Engineer: The target is a HEPN domain-containing protein from Ignatzschineria, possibly just one domain of it: MAVKSIDFLNFAEDLFKSASREIEYRNVVSRSYYSSLHLINSFVLNAPKKQQNLINYLCDTKEHLNEKVDSKTLRSFGLRLEQQRRNRVKADYYLHRHLSSYEAKNALKEAKICRALLEKEEDKNI

The starting binder is a nanobody: DVQLVESGGGLVQPGGSLRLSCAASESISRFLPMAWYRQGPGEQRELVAVIRLTGTIKYADSVKGRFTISRDNAKNMVYLLMSNLRPEDTAVYYCNREKNGPWGQGTQVTVSS

A model of the two together, with the target as the first chain:
Amino acid sequence: MAVKSIDFLNFAEDLFKSASREIEYRNVVSRSYYSSLHLINSFVLNAPKKQQNLINYLCDTKEHLNEKVDSKTLRSFGLRLEQQRRNRVKADYYLHRHLSSYEAKNALKEAKICRALLEKEEDKNI
Amino acid sequence: DVQLVESGGGLVQPGGSLRLSCAASESISRFLPMAWYRQGPGEQRELVAVIRLTGTIKYADSVKGRFTISRDNAKNMVYLLMSNLRPEDTAVYYCNREKNGPWGQGTQVTVSS
Repeated sequence: MAVKSIDFLNFAEDLFKSASREIEYRNVVSRSYYSSLHLINSFVLNAPKKQQNLINYLCDTKEHLNEKVDSKTLRSFGLRLEQQRRNRVKADYYLHRHLSSYEAKNALKEAKICRALLEKEEDKNI
Repeated sequence: DVQLVESGGGLVQPGGSLRLSCAASESISRFLPMAWYRQGPGEQRELVAVIRLTGTIKYADSVKGRFTISRDNAKNMVYLLMSNLRPEDTAVYYCNREKNGPWGQGTQVTVSS
């Protein structure tokens, strides 16, 4: 395995520390999103291939079957990933809009919250 | 159902080393946390080490700096490398995904001169 989901977040954090240009902040947002996407894909047993289908699946508790994480927590992941995805779409595609260092810092925070949420869920049965 | 089989225990002198193995019947990348537990004679089973899906690792205070938990995704294995073993490390060691079981047979580690 060449990289792990945390490598995306660690890269984004290192980039943020030295960043001064908007393109760097945009990349912090984008890499933070993919850290969360890859983390969530690693534990969702019935994950769809497409990112939007994954979010829809996570948020629709009626569709959850045989998951290791309870449906309420899966929905929480879905809502958080949706917000992160919208921010990543802005960072990657909306070239004429402004993206600030504050937005990049918040993206790092949201990715860390996703990881903390999973650790809380993991600790329930240890 | 996932099968978890422990191996690698044995008799070792104080200060010695052992590597325990936990073989899984399916991919460990689909597991939430993996953990090693141990149970000494007349004692309750206690948590030794956890490797989380997030990648963070937690050790019991009594083993910090001496034990290392790791995994090998290609082989579907979780390991516990035990160094500088002490007589109080004598126990049956179990790997598990959940503290409530089901438990395997475990692997006996005996540290004695």

Where does it sit?

Analyst: Against target helices carrying Phe43, Arg115, Leu118, Asn125 and the acidic Glu119, Glu122 and Asp123, alongside loop residues Leu45, Lys68, Val69 and Ile126. Numbering is sequential along each chain, with no antibody scheme. None of these binders has been made or tested; structures and binding effects alike are predictions. Each mutant is compared with the best design so far, the reference.

Engineer: Consider R52W. In CDR2, the binder's Arg52 rests against target Glu119 and Glu122 and forms a salt bridge with Asp123. Does the substitution raise, lower or preserve predicted binding?

Analyst: It lowers it sharply. The mutant cannot be placed reliably on the target, so its contacts are unknown. Tryptophan gives up the salt bridge and may be too bulky here.

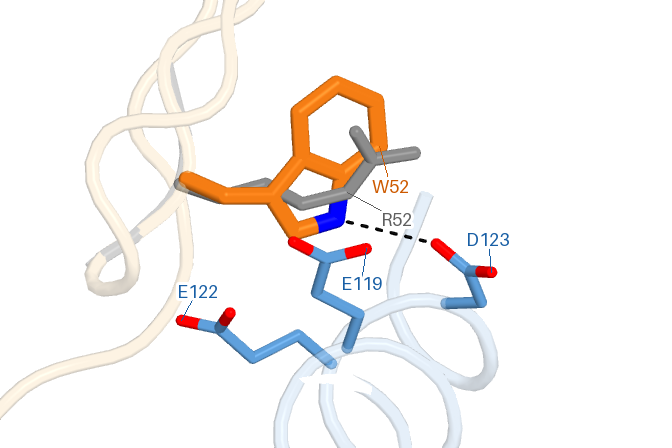
R52W beside target Glu119, Glu122 and Asp123, with the old side chain gray, the new one orange and target residues blue. In every panel, a dashed line is a polar contact in that particular model; only those that persist from model to model count as bonds in the text.

Engineer: Pro33, in CDR1, touches target Glu122 and Ile126. Does P33G compromise binding relative to the reference?

Analyst: No, the predictions roughly match. Gly33 makes a backbone hydrogen bond to Glu122, which binder Leu32 now touches too, while binder Leu53 leaves target Leu118. Gains and losses may cancel. Proline stays.

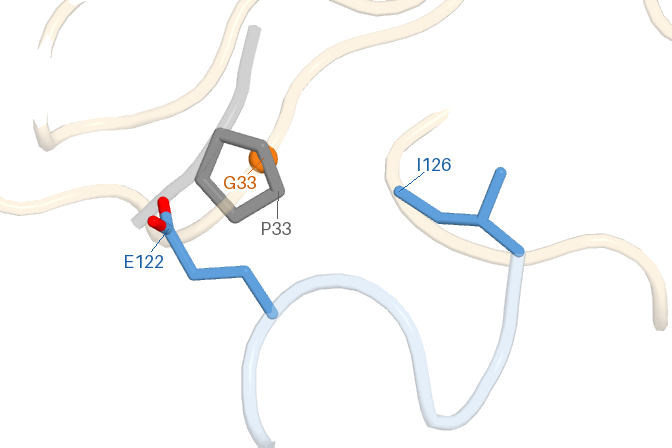
P33G with target Glu122 and Ile126.

Engineer: Next door, Leu32 lies against target Lys68 and Val69. True or false: with L32N, the binder no longer binds as well as the reference.

Analyst: True, it is predicted to bind less well. Asn32 loses both contacts and only grazes target Glu122. A small polar side chain seems a poor partner for valine and the hydrocarbon stem of lysine.

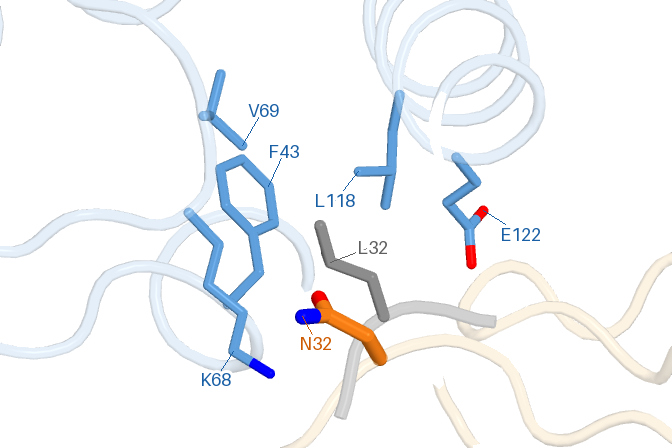
L32N with target Lys68, Val69 and Glu122.

Engineer: Consider L32V, which keeps a hydrophobic residue facing those two loop residues. Does binding rise, fall or hold?

Analyst: Predicted binding falls. Val32 has no lasting contact with the target. Valine is shorter than leucine, which suggests that hydrophobicity is of little use without reach.

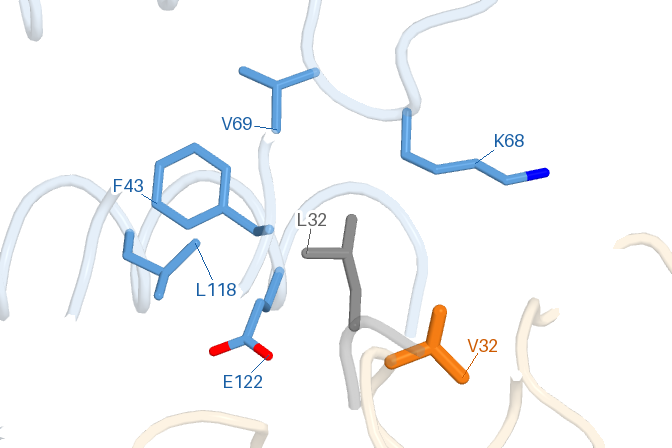
L32V with target Lys68 and Val69.

Engineer: Does L32W, replacing the same leucine beside target Lys68 and Val69, compromise binding?

Analyst: No, it is a predicted improvement and becomes the reference. Trp32 keeps both contacts, adds target Phe43, Leu118 and Glu122, and makes a backbone hydrogen bond to Lys68. The broad indole ring probably bridges the loop and helices. Binder Arg97 also stops crowding the like-charged Lys68, which may help.

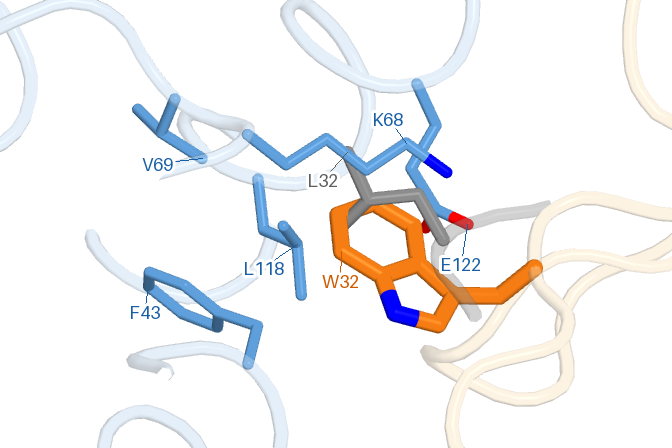
L32W among target Phe43, Lys68, Val69, Leu118 and Glu122.

Engineer: W32H puts a smaller ring where tryptophan spans that loop and those helices. True or false: this mutant binds less well than the reference.

Analyst: True, by prediction. His32 touches only target Lys68, and binder Arg97 is again near that lysine's positive charge. Histidine appears too small and polar to cover the patch.

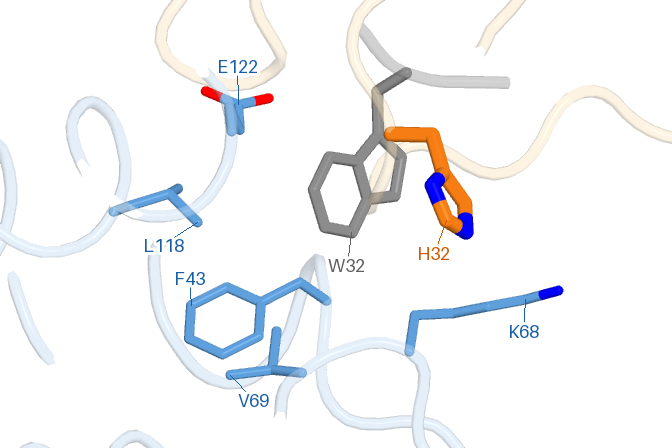
W32H among target Phe43, Lys68, Val69 and Leu118.

Engineer: Consider R52Y, which removes the binder arginine that lies along target Glu119 and Glu122 and pairs with Asp123. Does it raise, lower or preserve binding?

Analyst: It raises predicted binding, and joins L32W in the reference. Tyr52 lies against all three acids and target Ile126, with a hydrogen bond to Asp123. Binder Thr54 also settles against target Arg115. Tyrosine plausibly offers a ring that fits where tryptophan's may not, while keeping a polar link to Asp123.

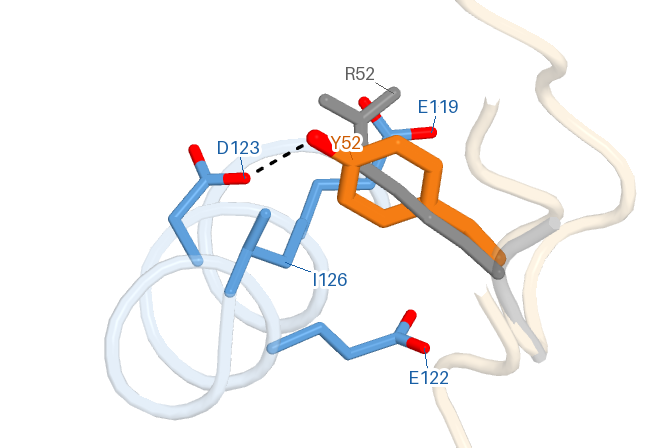
R52Y with target Glu119, Glu122, Asp123 and Ile126.

Engineer: Does Y52L, replacing the tyrosine on those acids and Ile126, compromise binding?

Analyst: Yes, severely, in the predictions. Leu52 keeps target Glu119 and Glu122 but loses Asp123 and Ile126. Binder Lys58 forms a salt bridge with Asp123, without making up the loss. Leucine likely suffers from being shorter and lacking a polar tip.

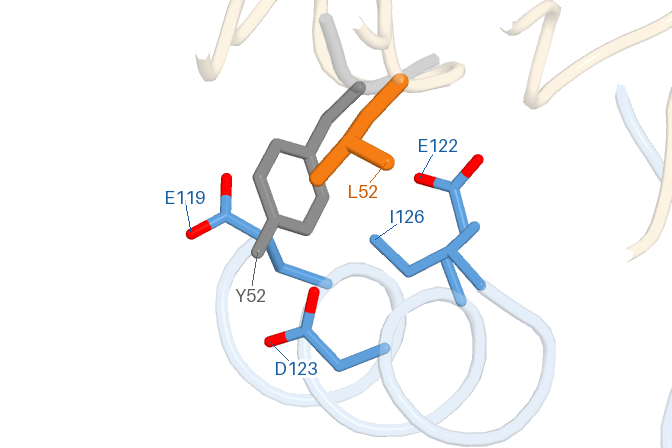
Y52L with target Glu119, Glu122, Asp123 and Ile126.

Engineer: In CDR3, Lys99 rests on target Asn125 and Ile126, with a backbone-to-backbone hydrogen bond to Asn125. True or false: K99L weakens binding.

Analyst: True, modelled binding is weaker. Leu99 still touches both residues, but the hydrogen bond is gone. The side chain may influence how the loop presents its backbone.

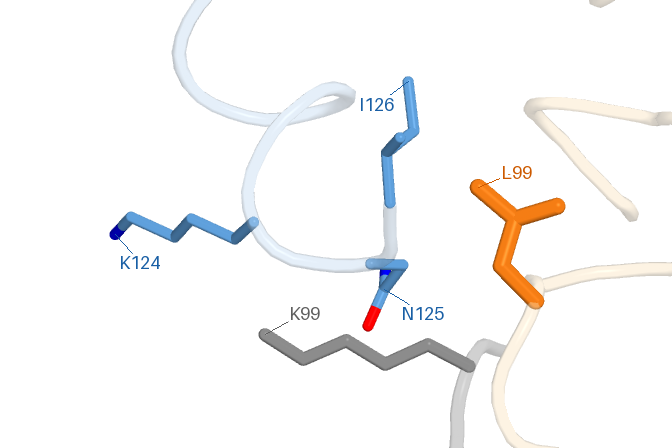
K99L with target Lys124, Asn125 and Ile126.

Engineer: Consider R30H. Arg30, in CDR1, touches target Leu45 and in this reference has a backbone hydrogen bond to Lys68. Is binding raised, lowered or preserved?

Analyst: Roughly preserved, the predictions say, and the reference stands. His30 only brushes those two residues, which suggests that arginine's contacts contribute little.

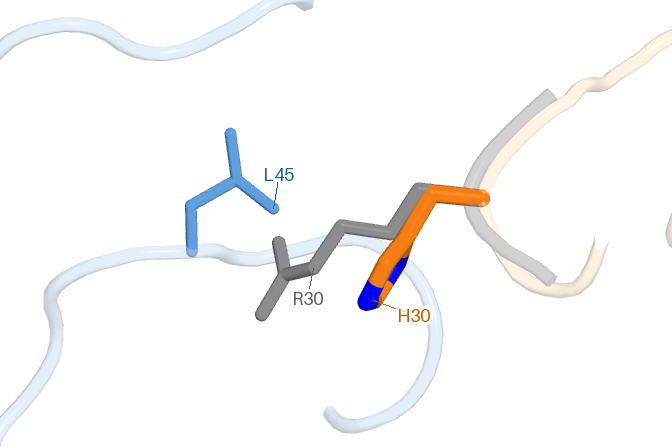
R30H beside target Leu45.

Engineer: Thr54, in CDR2, nestles against target Arg115, Leu118 and Glu119, hydrogen bonding to Glu119 and, through its backbone, to Arg115. Does T54I compromise binding?

Analyst: Yes, it is expected to. Ile54 touches target Leu39, Arg115 and Leu118 but makes neither hydrogen bond. Binder Thr56 also loses its contact and hydrogen bond with Glu119, although binder Lys58 gains a salt bridge there. Extra hydrocarbon seems a poor trade for that polar network.

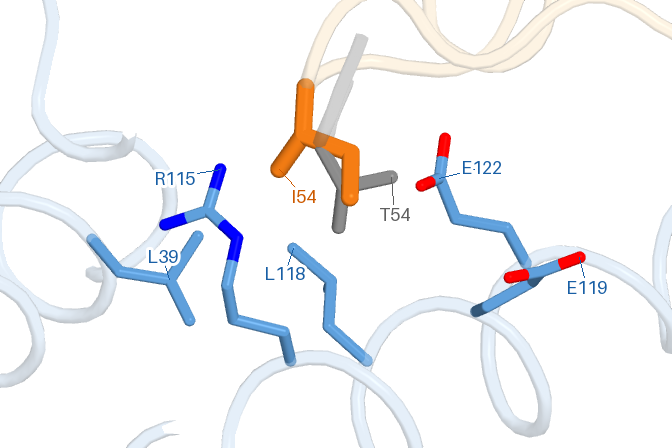
T54I with target Leu39, Arg115, Leu118 and Glu119.

Engineer: Back to binder Arg30, beside target Leu45 and Lys68. True or false: with R30F, the binder falls behind the reference.

Analyst: False; it is predicted to bind about as well. Phe30 lies on Leu45 without the hydrogen bond to Lys68, so that bond looks dispensable. Arginine stays.

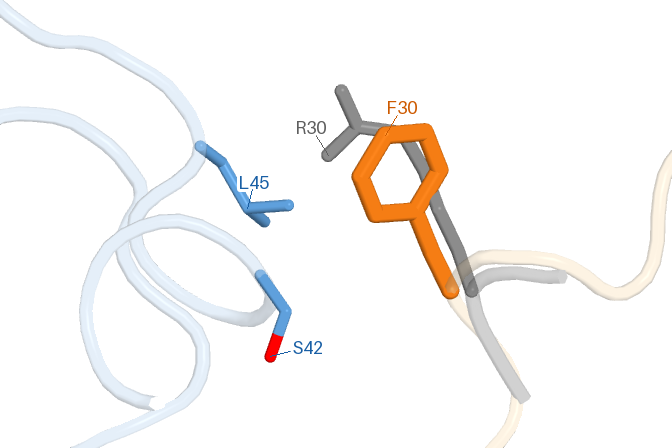
R30F with target Ser42 and Leu45.

Engineer: Consider T54A, trimming the binder threonine that meets target Arg115, Leu118 and Glu119. Does binding rise, fall or hold?

Analyst: Computed binding falls. Ala54 keeps only the backbone hydrogen bond to Arg115. Both the larger and the smaller replacement lose the bond to Glu119, which points to threonine's hydroxyl as the useful feature.

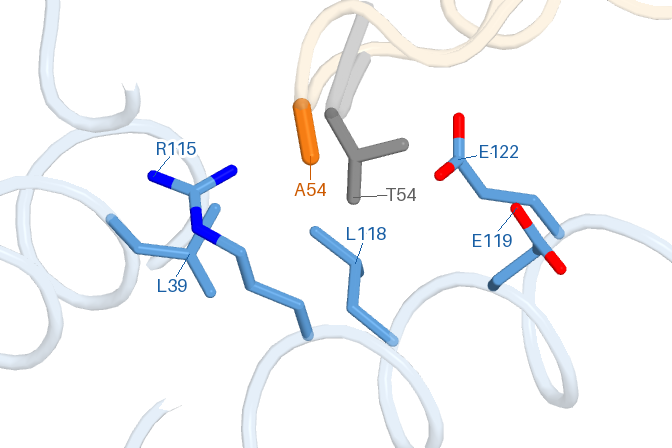
T54A with target Arg115, Leu118 and Glu119.

Engineer: Arg97, in CDR3, now just skims target Asn125. Does R97Y compromise binding?

Analyst: No, predicted binding improves, and the reference takes on R97Y. Tyr97 makes only glancing contact with target Lys68 and Asn125, which hardly explains the gain. The benefit may be indirect: binder Lys99 gains a hydrogen bond to the backbone of target Ile126, and a positive charge is removed from the neighborhood of Lys68.

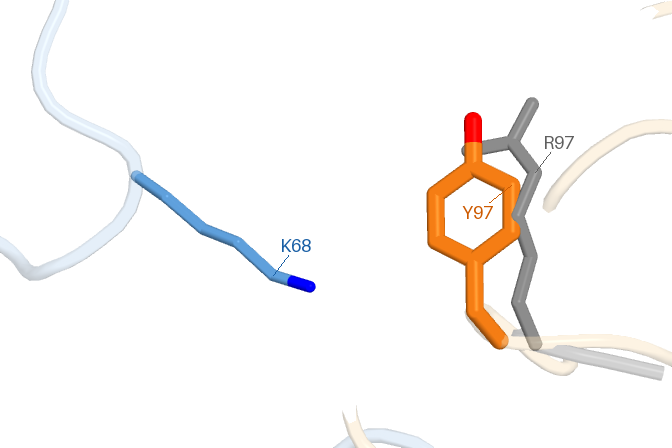
R97Y beside target Lys68.

Engineer: In this reference, binder Tyr52 still covers the three target acids and Ile126. True or false: Y52L weakens binding in this setting.

Analyst: True, and the predicted loss is again large. Leu52 keeps only Glu119 and Glu122, while binder Lys58 pairs with Asp123. Binder Thr54 gains a backbone hydrogen bond to Glu122 but stops resting on target Arg115. Target Ile126 also loses its contact with binder Pro33 and its hydrogen bond from Lys99. Tyrosine seems to support neighboring contacts as well as its own.

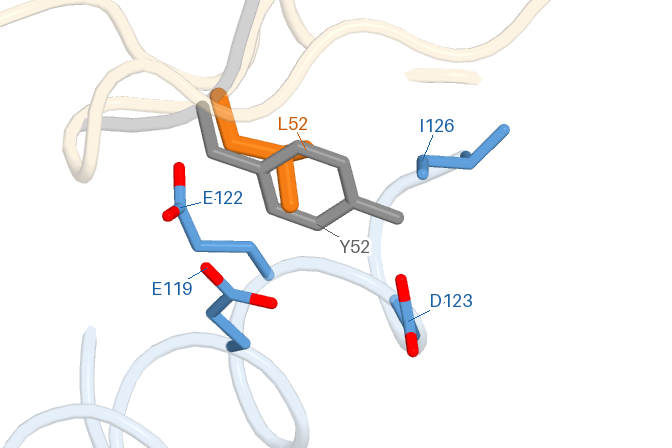
Y52L beside target Glu119, Glu122, Asp123 and Ile126.

Engineer: Consider L53Y. Leu53, in CDR2, sits against target Phe43 and Leu118, with a backbone hydrogen bond to Glu122. Does the substitution raise, lower or preserve binding?

Analyst: It greatly lowers predicted binding. Tyr53 keeps the backbone bond and adds a hydrogen bond to target Ser42, but loses both hydrophobic contacts. Binder Trp32 leaves Phe43, and both it and binder Arg30 lose their backbone bonds to target Lys68. The larger ring probably does not fit the patch it shares with Trp32.

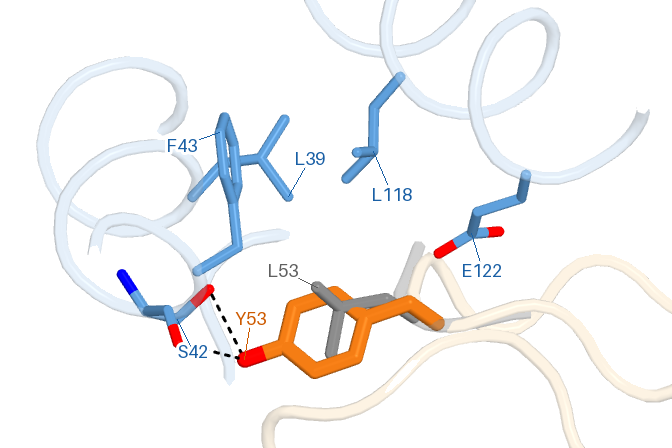
L53Y with target Ser42, Phe43, Leu118 and Glu122.

Engineer: Binder Trp32 covers target Phe43, Lys68, Val69, Leu118 and Glu122. Does W32M compromise binding?

Analyst: Yes, modelled binding drops steeply. Met32 touches only Lys68. Binder Phe31 picks up target Leu45, but the binder's Leu53 leaves Phe43, its Pro33 leaves target Asn125, and its Arg30 loses the backbone bond to Lys68. A flexible hydrophobic chain apparently cannot replace a broad, rigid ring.

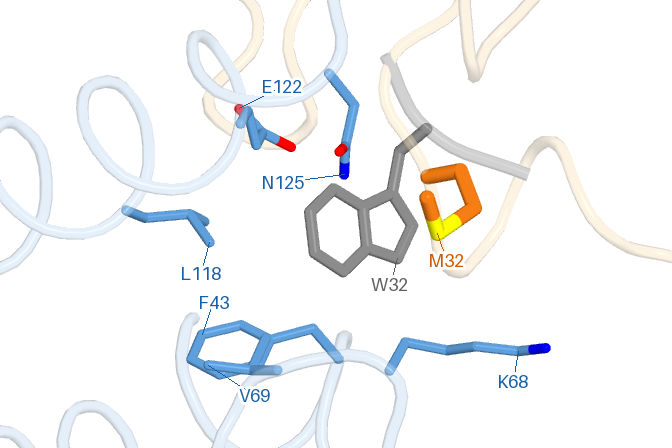
W32M among target Phe43, Lys68, Val69, Leu118, Glu122 and Asn125.

Engineer: Binder Pro33 touches target Glu122, Asn125 and Ile126 in the current reference. True or false: with P33G here, the binder no longer binds as well.

Analyst: True, it is predicted to bind far less well, although the same substitution is about neutral in the starting design. Gly33 again makes a backbone hydrogen bond to Glu122. This time binder Trp32 gains Asn125 but loses target Phe43 and its backbone bond to Lys68. Proline's rigidity may matter more once the loop has a tryptophan to position.

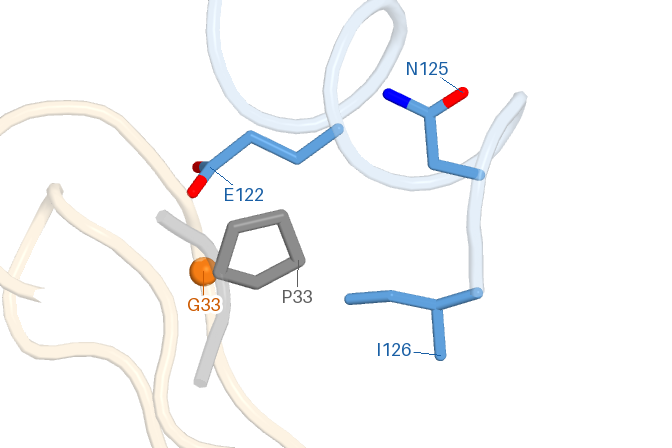
P33G with target Glu122, Asn125 and Ile126.

Engineer: Which design comes out best overall?

Analyst: The one carrying L32W, R52Y and R97Y: DVQLVESGGGLVQPGGSLRLSCAASESISRFWPMAWYRQGPGEQRELVAVIYLTGTIKYADSVKGRFTISRDNAKNMVYLLMSNLRPEDTAVYYCNYEKNGPWGQGTQVTVSS

It is predicted to bind far better than the starting design, and its interface is modelled with confidence.

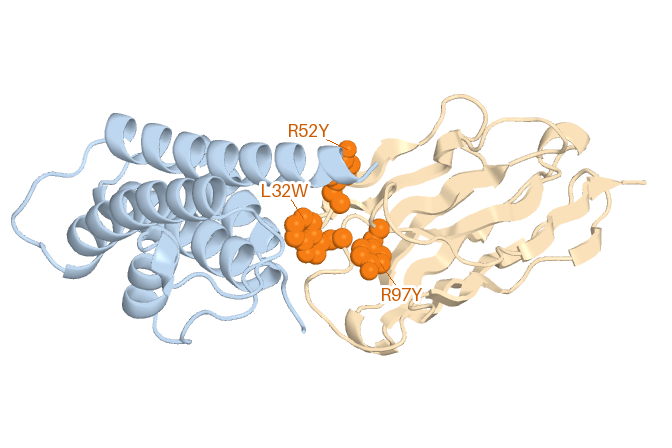
The whole final complex, with the target pale blue, the binder pale orange and side chains that differ from the start as orange spheres.

Engineer: What does this target want from a binder?

Analyst: The predictions favor two aromatic anchors. Tryptophan at binder position 32 links the target's Lys68 and Val69 to its Phe43 and Leu118. Tyrosine at 52 lies along the acidic helix, reaches target Ile126 and hydrogen bonds to Asp123, doing better than arginine despite having no charge.

Around these, they favor a rigid proline at 33, leucine at 53 for the hydrophobic patch, and threonine at 54, which joins binder Thr56 in bonding to target Glu119. In CDR3, they prefer tyrosine to arginine at 97, and lysine to leucine at 99 for holding the target's tail. Position 30 tolerates histidine or phenylalanine.

They argue against smaller side chains at 32, glycine beside Trp32, leucine or tryptophan at 52, tyrosine at 53, and losing the hydroxyl at 54. Added bulk appears to help only where it fits without displacing neighboring contacts.